# Substitutions in an antibody Fv against a SiaC family domain

The starting design was an antibody Fv modelled against a largely helical face of a SiaC family regulatory phosphoprotein domain-containing protein from Salinivirgaceae. All structures and binding effects here, however plausible, were computed rather than measured.

Target sequence: MSIYIHEPTSDLPSITLDSRTGTFEIGGTSFPEDAHEFFKPVLEWIDEFMEDPLDELCLCFKLTYYNTSSSKIIHTIFEKFEELYDKGYAITIEWYHDAEDEDMYESGLAYKERIDIPFEIIEM

Starting design: VH: EVQLQESGPGLVQPSQSLSITCTVSGFSLTDYKVHWVRQSPGKGLEWLGVIWADGSTKYNAAFISRLSISKDNSKSQVFFKMNSLQTNDTAIYFCVRGKGKRFRLDYWGQGTLVTVSA VL: DVLMTQTPLSLPVSLGDQASISCRSSQTLENDLFLGSVEWYLQKPGQSPKLLIYKTSRLASGVPDRFSGSGSGTDFTLKISRVEAADLGVYYCFQDFHDPATFGGGTKLEIK

The two are predicted to dock like this:
Amino acid sequence: MSIYIHEPTSDLPSITLDSRTGTFEIGGTSFPEDAHEFFKPVLEWIDEFMEDPLDELCLCFKLTYYNTSSSKIIHTIFEKFEELYDKGYAITIEWYHDAEDEDMYESGLAYKERIDIPFEIIEM
Amino acid sequence: EVQLQESGPGLVQPSQSLSITCTVSGFSLTDYKVHWVRQSPGKGLEWLGVIWADGSTKYNAAFISRLSISKDNSKSQVFFKMNSLQTNDTAIYFCVRGKGKRFRLDYWGQGTLVTVSA
Amino acid sequence: DVLMTQTPLSLPVSLGDQASISCRSSQTLENDLFLGSVEWYLQKPGQSPKLLIYKTSRLASGVPDRFSGSGSGTDFTLKISRVEAADLGVYYCFQDFHDPATFGGGTKLEIK
């Protein structure tokens, strides 16, 4: 599969994954009732992408809010791409937050402290 | 080839200080962190502390009052100093390369035995 | 400190057997953001420990695929699908999620 798109709702994030352009974008609000079930196609897309990855990738996170189960999935996504990073692929993570959103900023700092991939925290 | 080699005194008397030098090759201390771990029959493997590439340090709280780790990047050497040794500090002391943000201990020195005896 | 309890302490096997080693942490290796992980090390007689597995399930460079790791929270497992003579020694689990980082007490894999 070369592209996966999920259109956002009030409770579910926008997702755009495109293996041809190296687009990996997740934004909006993430409150899935069953995060594992909701993100399963995303995780499967990533696993397929990793069989023939691009040389360079930017992972873009523009979330305004997410629940604990979503944060665990986000960590899992980072760990999958860390495997590619360990192999020498040029991967970066961009973590966006609104200027006044201290919680999103602190979450970004927490991920940056533990995730090996170059991690940029960007104020919108 | 990544290598770490410890050089220490072998025998130390109680209440004295221990100094161990870890000489590294095959990587730069400006790129990797180095941990210290010891192994004793009574307590097994114990993590003691780390010095990061930027020179910052973190110590196991049980040792923080008597442990100091420093380095000289240009000599490819890491220095371990522990004060006020007692007989239960008898152990094999290892310097260990860490990779990434977590404590992935990917290359270990051969270790140096330090015996604390009167 | 987080206690890492390994079972069994000694695991006698015949070559070719499957082996399974358990590591249990006294506190969950998890918080609101992260799923924590363990590393596994093998120390052969007269040698320094060597990294086998990191991030619970990732094989270190040069480690054969008959090794596997799994687990989460408080319960972690190392499996060897077919034990070879080169696998004998003491296995240690290790956590760096809570301060200070701590090792398990070890499991000796030995011939019956």

H: and L: mark the binder's heavy and light chains, each numbered sequentially. Unprefixed residues belong to the target.

CDR-L1 lay across the helices, with L:Leu33 against Tyr111, L:Leu35 against Lys72, and L:Phe34 among His75, Ala110, Tyr111 and Arg114. In CDR-H3, H:Lys101 hydrogen-bonded to the backbone of Lys112 and Ile115. H:Arg102, H:Arg104, L:Lys55 and L:Arg58 formed salt bridges along an acidic patch comprising Glu79, Glu82, Glu83, Asp86 and Asp116. Each step began from the parent, the best design so far.

## Step 1: H:S56D, H:R102Q, L:E30D, L:L35P

This variant was predicted to bind more weakly than the parent. H:Gln102 gave up the arginine's bonds to His75 and Glu79 for a hydrogen bond to Arg114, and the shorter L:Asp30 lost the Lys72 salt bridge. L:Pro35, lacking an amide hydrogen, lost the backbone bond to His75. H:Asp56 made no lasting contact. Together, the losses apparently outweighed a new bridge from L:Asp96 to Arg114.

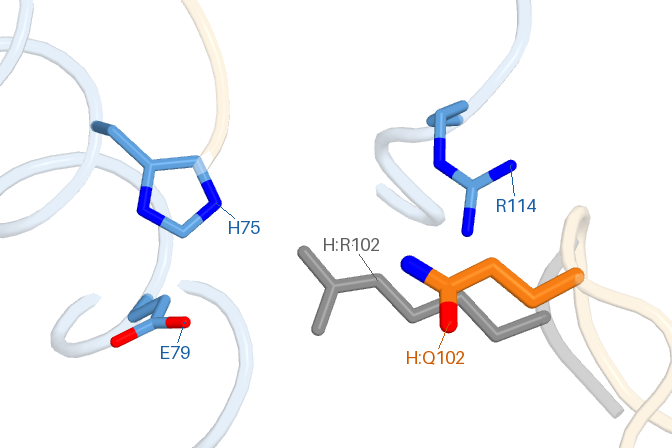
H:R102Q near His75, Glu79 and Arg114, with the old side chain gray, the new one orange and target residues blue. Throughout, dashed lines are the polar contacts of just the one model drawn; the discussion ignores those that don't recur across predictions.

## Step 2: L:D96Y

In the model, L:D96Y seemed unfavorable to binding. The CDR-L3 aspartate had only grazed Arg114, and tyrosine found no stable partner. L:Leu35 also lost its backbone bond to His75. A negative charge near Arg114 may have been useful even without close contact.

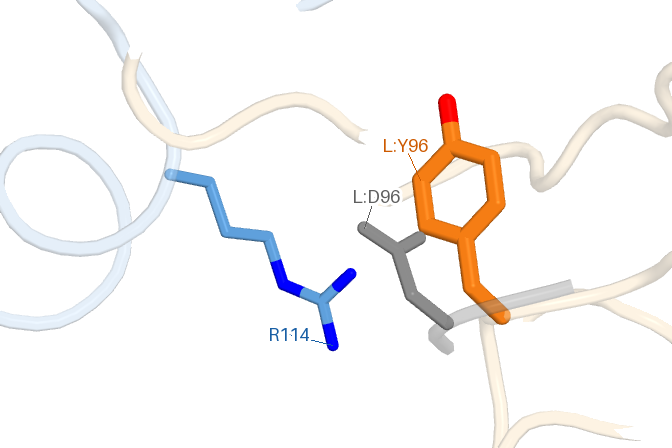
L:D96Y shown with Arg114.

## Step 3: L:D32T, L:L33I

This pair was expected to leave affinity about intact and was not kept. L:Thr32 preserved the bond to Ser71, which ran through the binder's backbone, and L:Ile33 rested on Tyr111 as leucine had. The preserved contacts probably explained the tolerance.

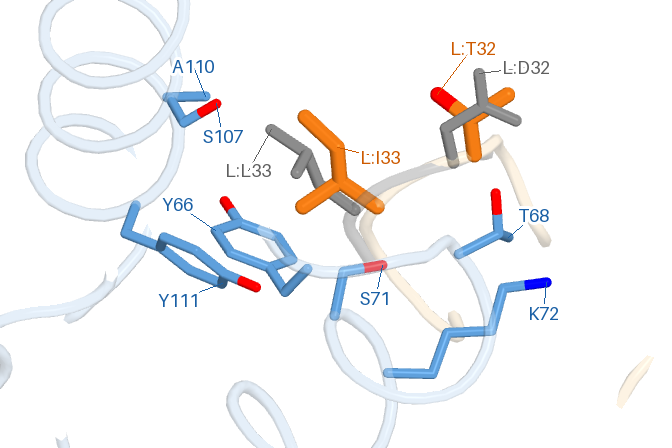
L:L33I and L:D32T near Ser71, Ser107, Ala110 and Tyr111.

## Step 4: H:K101R, H:R104Y, L:N31H, L:Y54N

Against the parent, predicted binding was far weaker. The variant could not be placed reliably, so its contacts were unknown. In the parent, H:Arg104 had bridged Asp86 and Asp116, L:Tyr54 had bonded to Asp86, and H:Lys101 and L:Asn31 had made hydrogen bonds involving backbone atoms. Disturbing several anchors at once may have been too much.

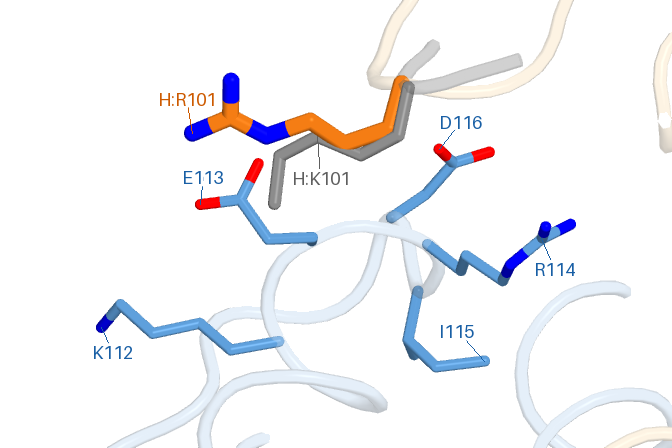
H:K101R with the target stretch from Lys112 to Asp116.

## Step 5: L:F34L, L:L35F

Swapping these CDR-L1 neighbors appeared favorable to modelled binding, and the variant became the parent. L:Leu34 retained His75, Tyr111 and Arg114 but not Ala110, while L:Phe35 kept the Lys72 contact and the backbone bond to His75. L:Leu33 gained Tyr66, and L:Glu30 stopped leaning on Lys72. The ring may have fitted better in its new place, though neither substitution was tested alone.

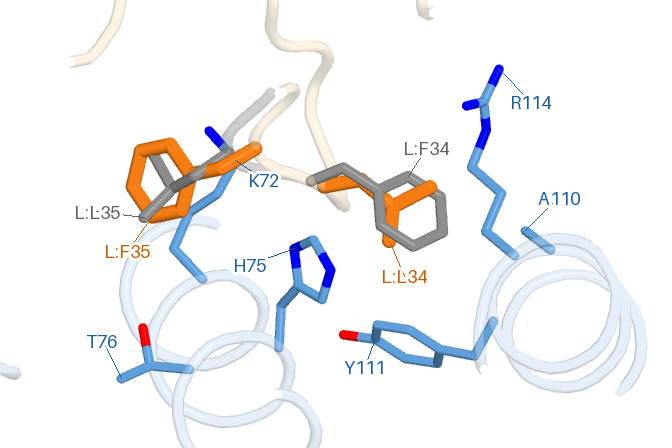
L:F34L and L:L35F among Lys72, His75, Thr76, Tyr111 and Arg114.

## Step 6: L:L33I, L:S37T, L:Y54F, L:H98K

These substitutions were expected to raise affinity, and all were carried forward. L:Ile33 left Tyr66 and gained a backbone bond to Ser71, staying against Ser107, Ala110 and Tyr111. In the framework, L:Phe54 lacked the hydroxyl for bonding to Asp86, while neighboring L:Lys55 switched a salt bridge from Asp116 to Glu79. L:Thr37 and L:Lys98 had no persistent partners. The interface may have settled better overall, but no single substitution could be credited.

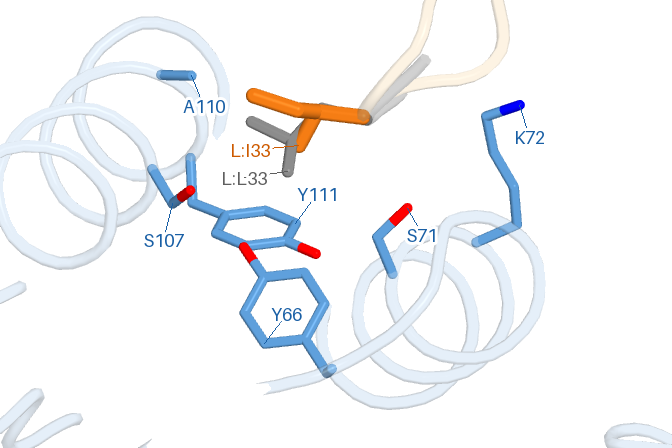
L:L33I near Tyr66, Ser71, Ser107, Ala110 and Tyr111.

## Step 7: H:R102Q, L:F35P

This variant was computed to bind far more weakly than its parent. L:Phe35 had spanned Lys72, His75, Thr76 and Glu79, whereas proline touched only His75 and lost the backbone bond to it. The backbone bonds from L:Asn31 to Lys72 and L:Asp32 to Ser71 also vanished, as did the L:Lys55 bridge to Glu79, suggesting a displaced CDR-L1. A hydrogen bond from H:Gln102 to Arg114 evidently did not compensate.

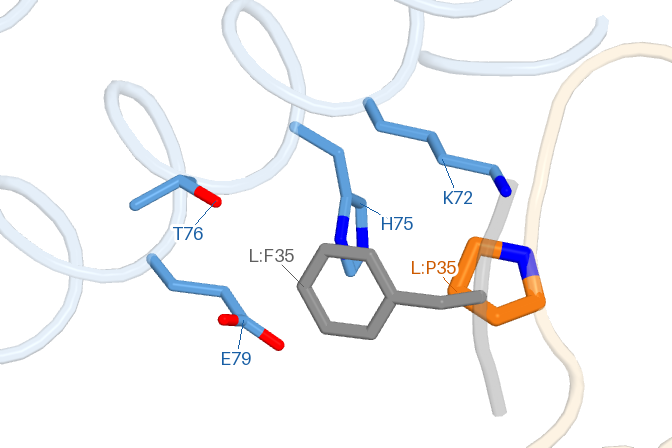
L:F35P beside Lys72, His75, Thr76 and Glu79.

## Step 8: H:R102S

H:R102S seemed favorable to predicted binding and was kept. By this stage, H:Arg102 no longer bonded to His75 or Glu79 and simply lay against Arg114, another positive charge. Serine made no sustained contact, so the gain probably came from relieving repulsion.

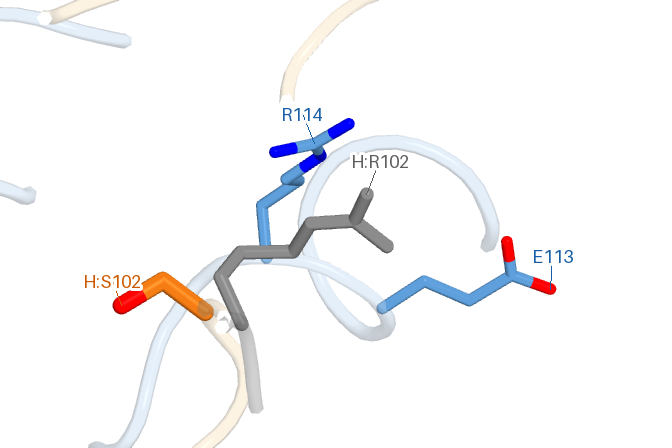
H:R102S shown with Glu113 and Arg114.

## Step 9: H:R104K, L:D32Q, L:L34W, L:F35L

This set was expected to lower affinity sharply, and no dependable model of the complex emerged to show why. Lysine may have spanned Asp86 and Asp116 less well than arginine's broad guanidinium group. Tryptophan may also have crowded the space L:Leu34 had filled between His75 and Tyr111.

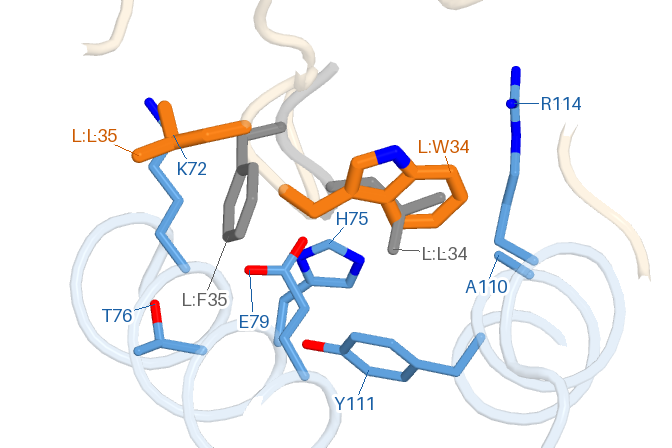
L:L34W and L:F35L with Lys72, His75, Glu79, Tyr111 and Arg114.

## Step 10: L:L34W, L:F35R, L:T37N, L:F97R

Compared with the parent, modelled binding was far weaker. L:Arg35 bonded to Thr76 and Glu79, and L:Asn37 also reached Glu79. However, L:Trp34 lost Tyr111, and L:Arg97 put a positive charge beside Arg114. The bridges from H:Arg104 to Asp116 and L:Lys55 to Glu79 broke, along with the L:Asp96 backbone bond to Arg114. The new polar contacts apparently could not offset poorer fit and repulsion.

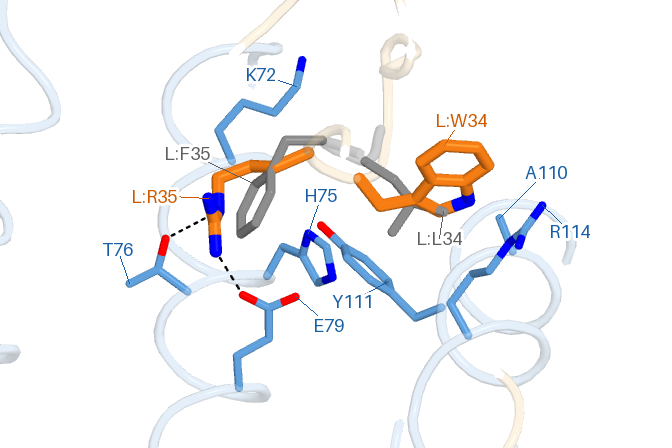
L:F35R and L:L34W near His75, Thr76, Glu79, Tyr111 and Arg114.

## Step 11: H:R104Y, L:N31A, L:D32W, L:L34I

These substitutions appeared strongly unfavorable to computed binding. Neutral H:Tyr104 only brushed Asp86 and Asp116. L:Trp32 lay on Glu106, Ser107 and Ala110, but CDR-L1 lost its backbone bonds to Ser71 and Lys72, and L:Ile34 missed His75. H:Lys101 also drew away from Glu113 and Arg114. Added bulk was seemingly a poor exchange for salt bridges and backbone bonds.

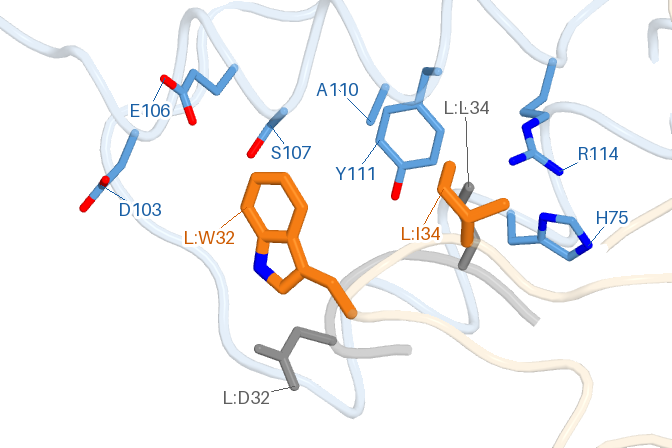
L:L34I and L:D32W near His75, Glu106, Ser107, Ala110 and Tyr111.

## Step 12: H:R104K, L:T37R, L:R58K, L:F97E

This combination was expected to reduce affinity greatly. Its position on the target was too uncertain for contacts to explain the result. H:Arg104 and L:Arg58 had both bridged to Asp86 in the parent, so lysines may have preserved the charge without the geometry. The other substitutions could equally have contributed.

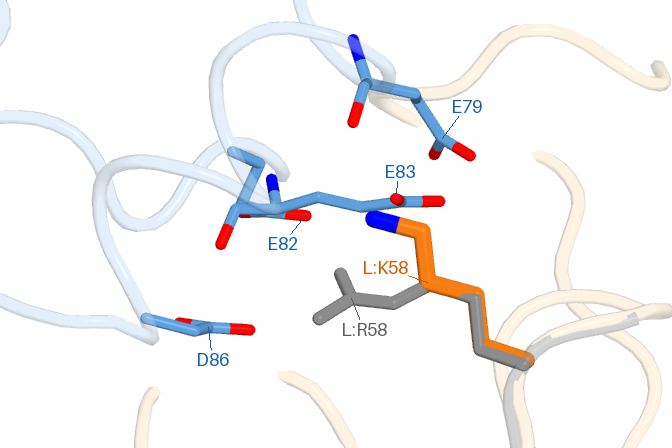
L:R58K near Glu79, Glu82, Glu83 and Asp86, with the variant laid onto the parent's pose.

## Step 13: L:N31T, L:F35P

The variant was predicted to bind far more weakly than the parent. Proline again touched only His75, without the backbone bond, and L:Thr31 lost Lys72. The loop's backbone bonds to Ser71 disappeared, as did the H:Lys101 bond to Ile115. L:Lys55 gained a bond to the Arg114 backbone and L:Arg58 a bridge to Glu82, but these probably could not make up for a loosened CDR-L1.

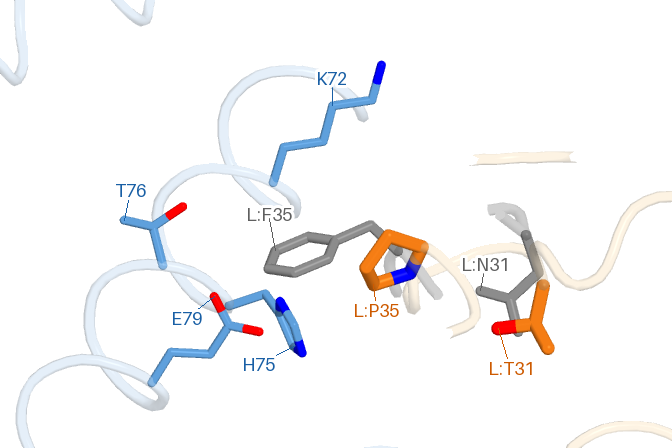
L:F35P and L:N31T beside Lys72, His75, Thr76 and Glu79.

## Step 14: H:K101R, L:D96G

Placed in the parent, this pair seemed unfavorable to predicted binding. H:Arg101 kept the lysine's hydrogen bonds while shifting some packing from Asp116 to Ile115. L:Gly96 lost both the salt bridge and the backbone bond to Arg114. That loss was the likelier cause, consistent with step 2, although it was not isolated here.

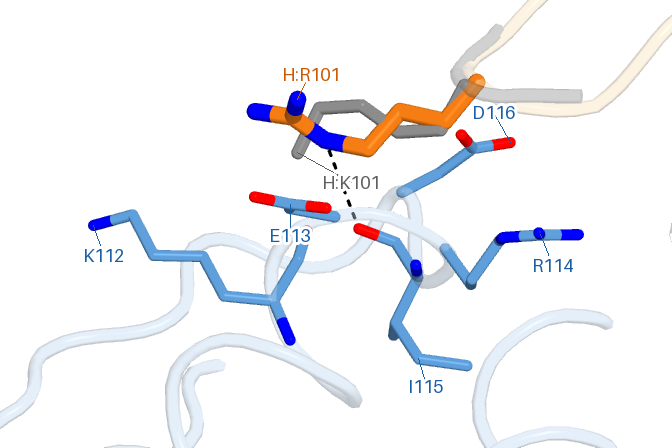
H:K101R alongside Lys112, Glu113, Arg114, Ile115 and Asp116.

## Step 15: L:I33M

L:I33M was expected to lower affinity. Methionine kept the Ser71 bond and the contacts with Ser107, Ala110 and Tyr111. Elsewhere, L:Leu34 lost Ala110 and Arg114, and H:Arg104 lost its Asp116 bridge, while L:Arg58 gained bridges to Glu79 and Glu82. The longer side chain may have shifted the Fv, since its own contacts did not explain the decline.

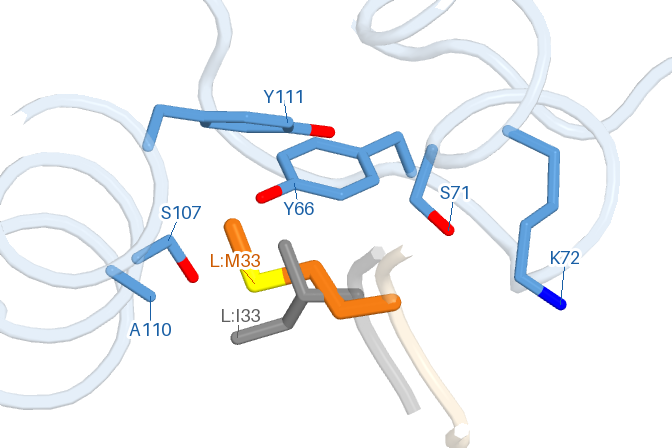
L:I33M near Ser71, Ser107, Ala110 and Tyr111.

## The resulting design

The best design came from step 8 and carried H:R102S, L:L33I, L:F34L, L:L35F, L:S37T, L:Y54F and L:H98K. It was predicted to bind far better than the start, with a confidently modelled interface.

Final design: VH: EVQLQESGPGLVQPSQSLSITCTVSGFSLTDYKVHWVRQSPGKGLEWLGVIWADGSTKYNAAFISRLSISKDNSKSQVFFKMNSLQTNDTAIYFCVRGKGKSFRLDYWGQGTLVTVSA VL: DVLMTQTPLSLPVSLGDQASISCRSSQTLENDILFGTVEWYLQKPGQSPKLLIFKTSRLASGVPDRFSGSGSGTDFTLKISRVEAADLGVYYCFQDFKDPATFGGGTKLEIK

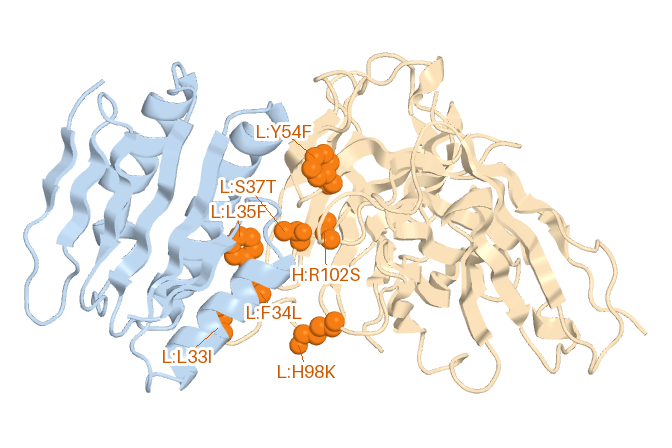
The whole final complex, with the target pale blue, the binder pale orange and side chains that differ from the start as orange spheres.

## What this target wanted from a binder

The predictions favored a hydrophobic CDR-L1 held by backbone bonds to Ser71, Lys72 and His75. Branched L:Ile33 suited Ser107, Ala110 and Tyr111 better than methionine did. Medium-sized L:Leu34 between His75 and Tyr111 worked well alongside aromatic L:Phe35, which covered the helix from Lys72 to Glu79.

Around that core, they favored complementary charge: H:Arg104 at Asp86 and Asp116, L:Lys55 at Glu79 and Glu82, L:Arg58 at Asp86, and L:Asp96 at Arg114. H:Lys101 held the backbone of Lys112 and Ile115, while small, neutral H:Ser102 was preferred to an arginine left without an acidic partner.

The predictions argued against crowding Arg114 with positive charge or removing L:Asp96. They also disfavored every variant that carried L:Pro35 or L:Trp34 or replaced H:Arg104, although those substitutions were only ever tested in combination with others.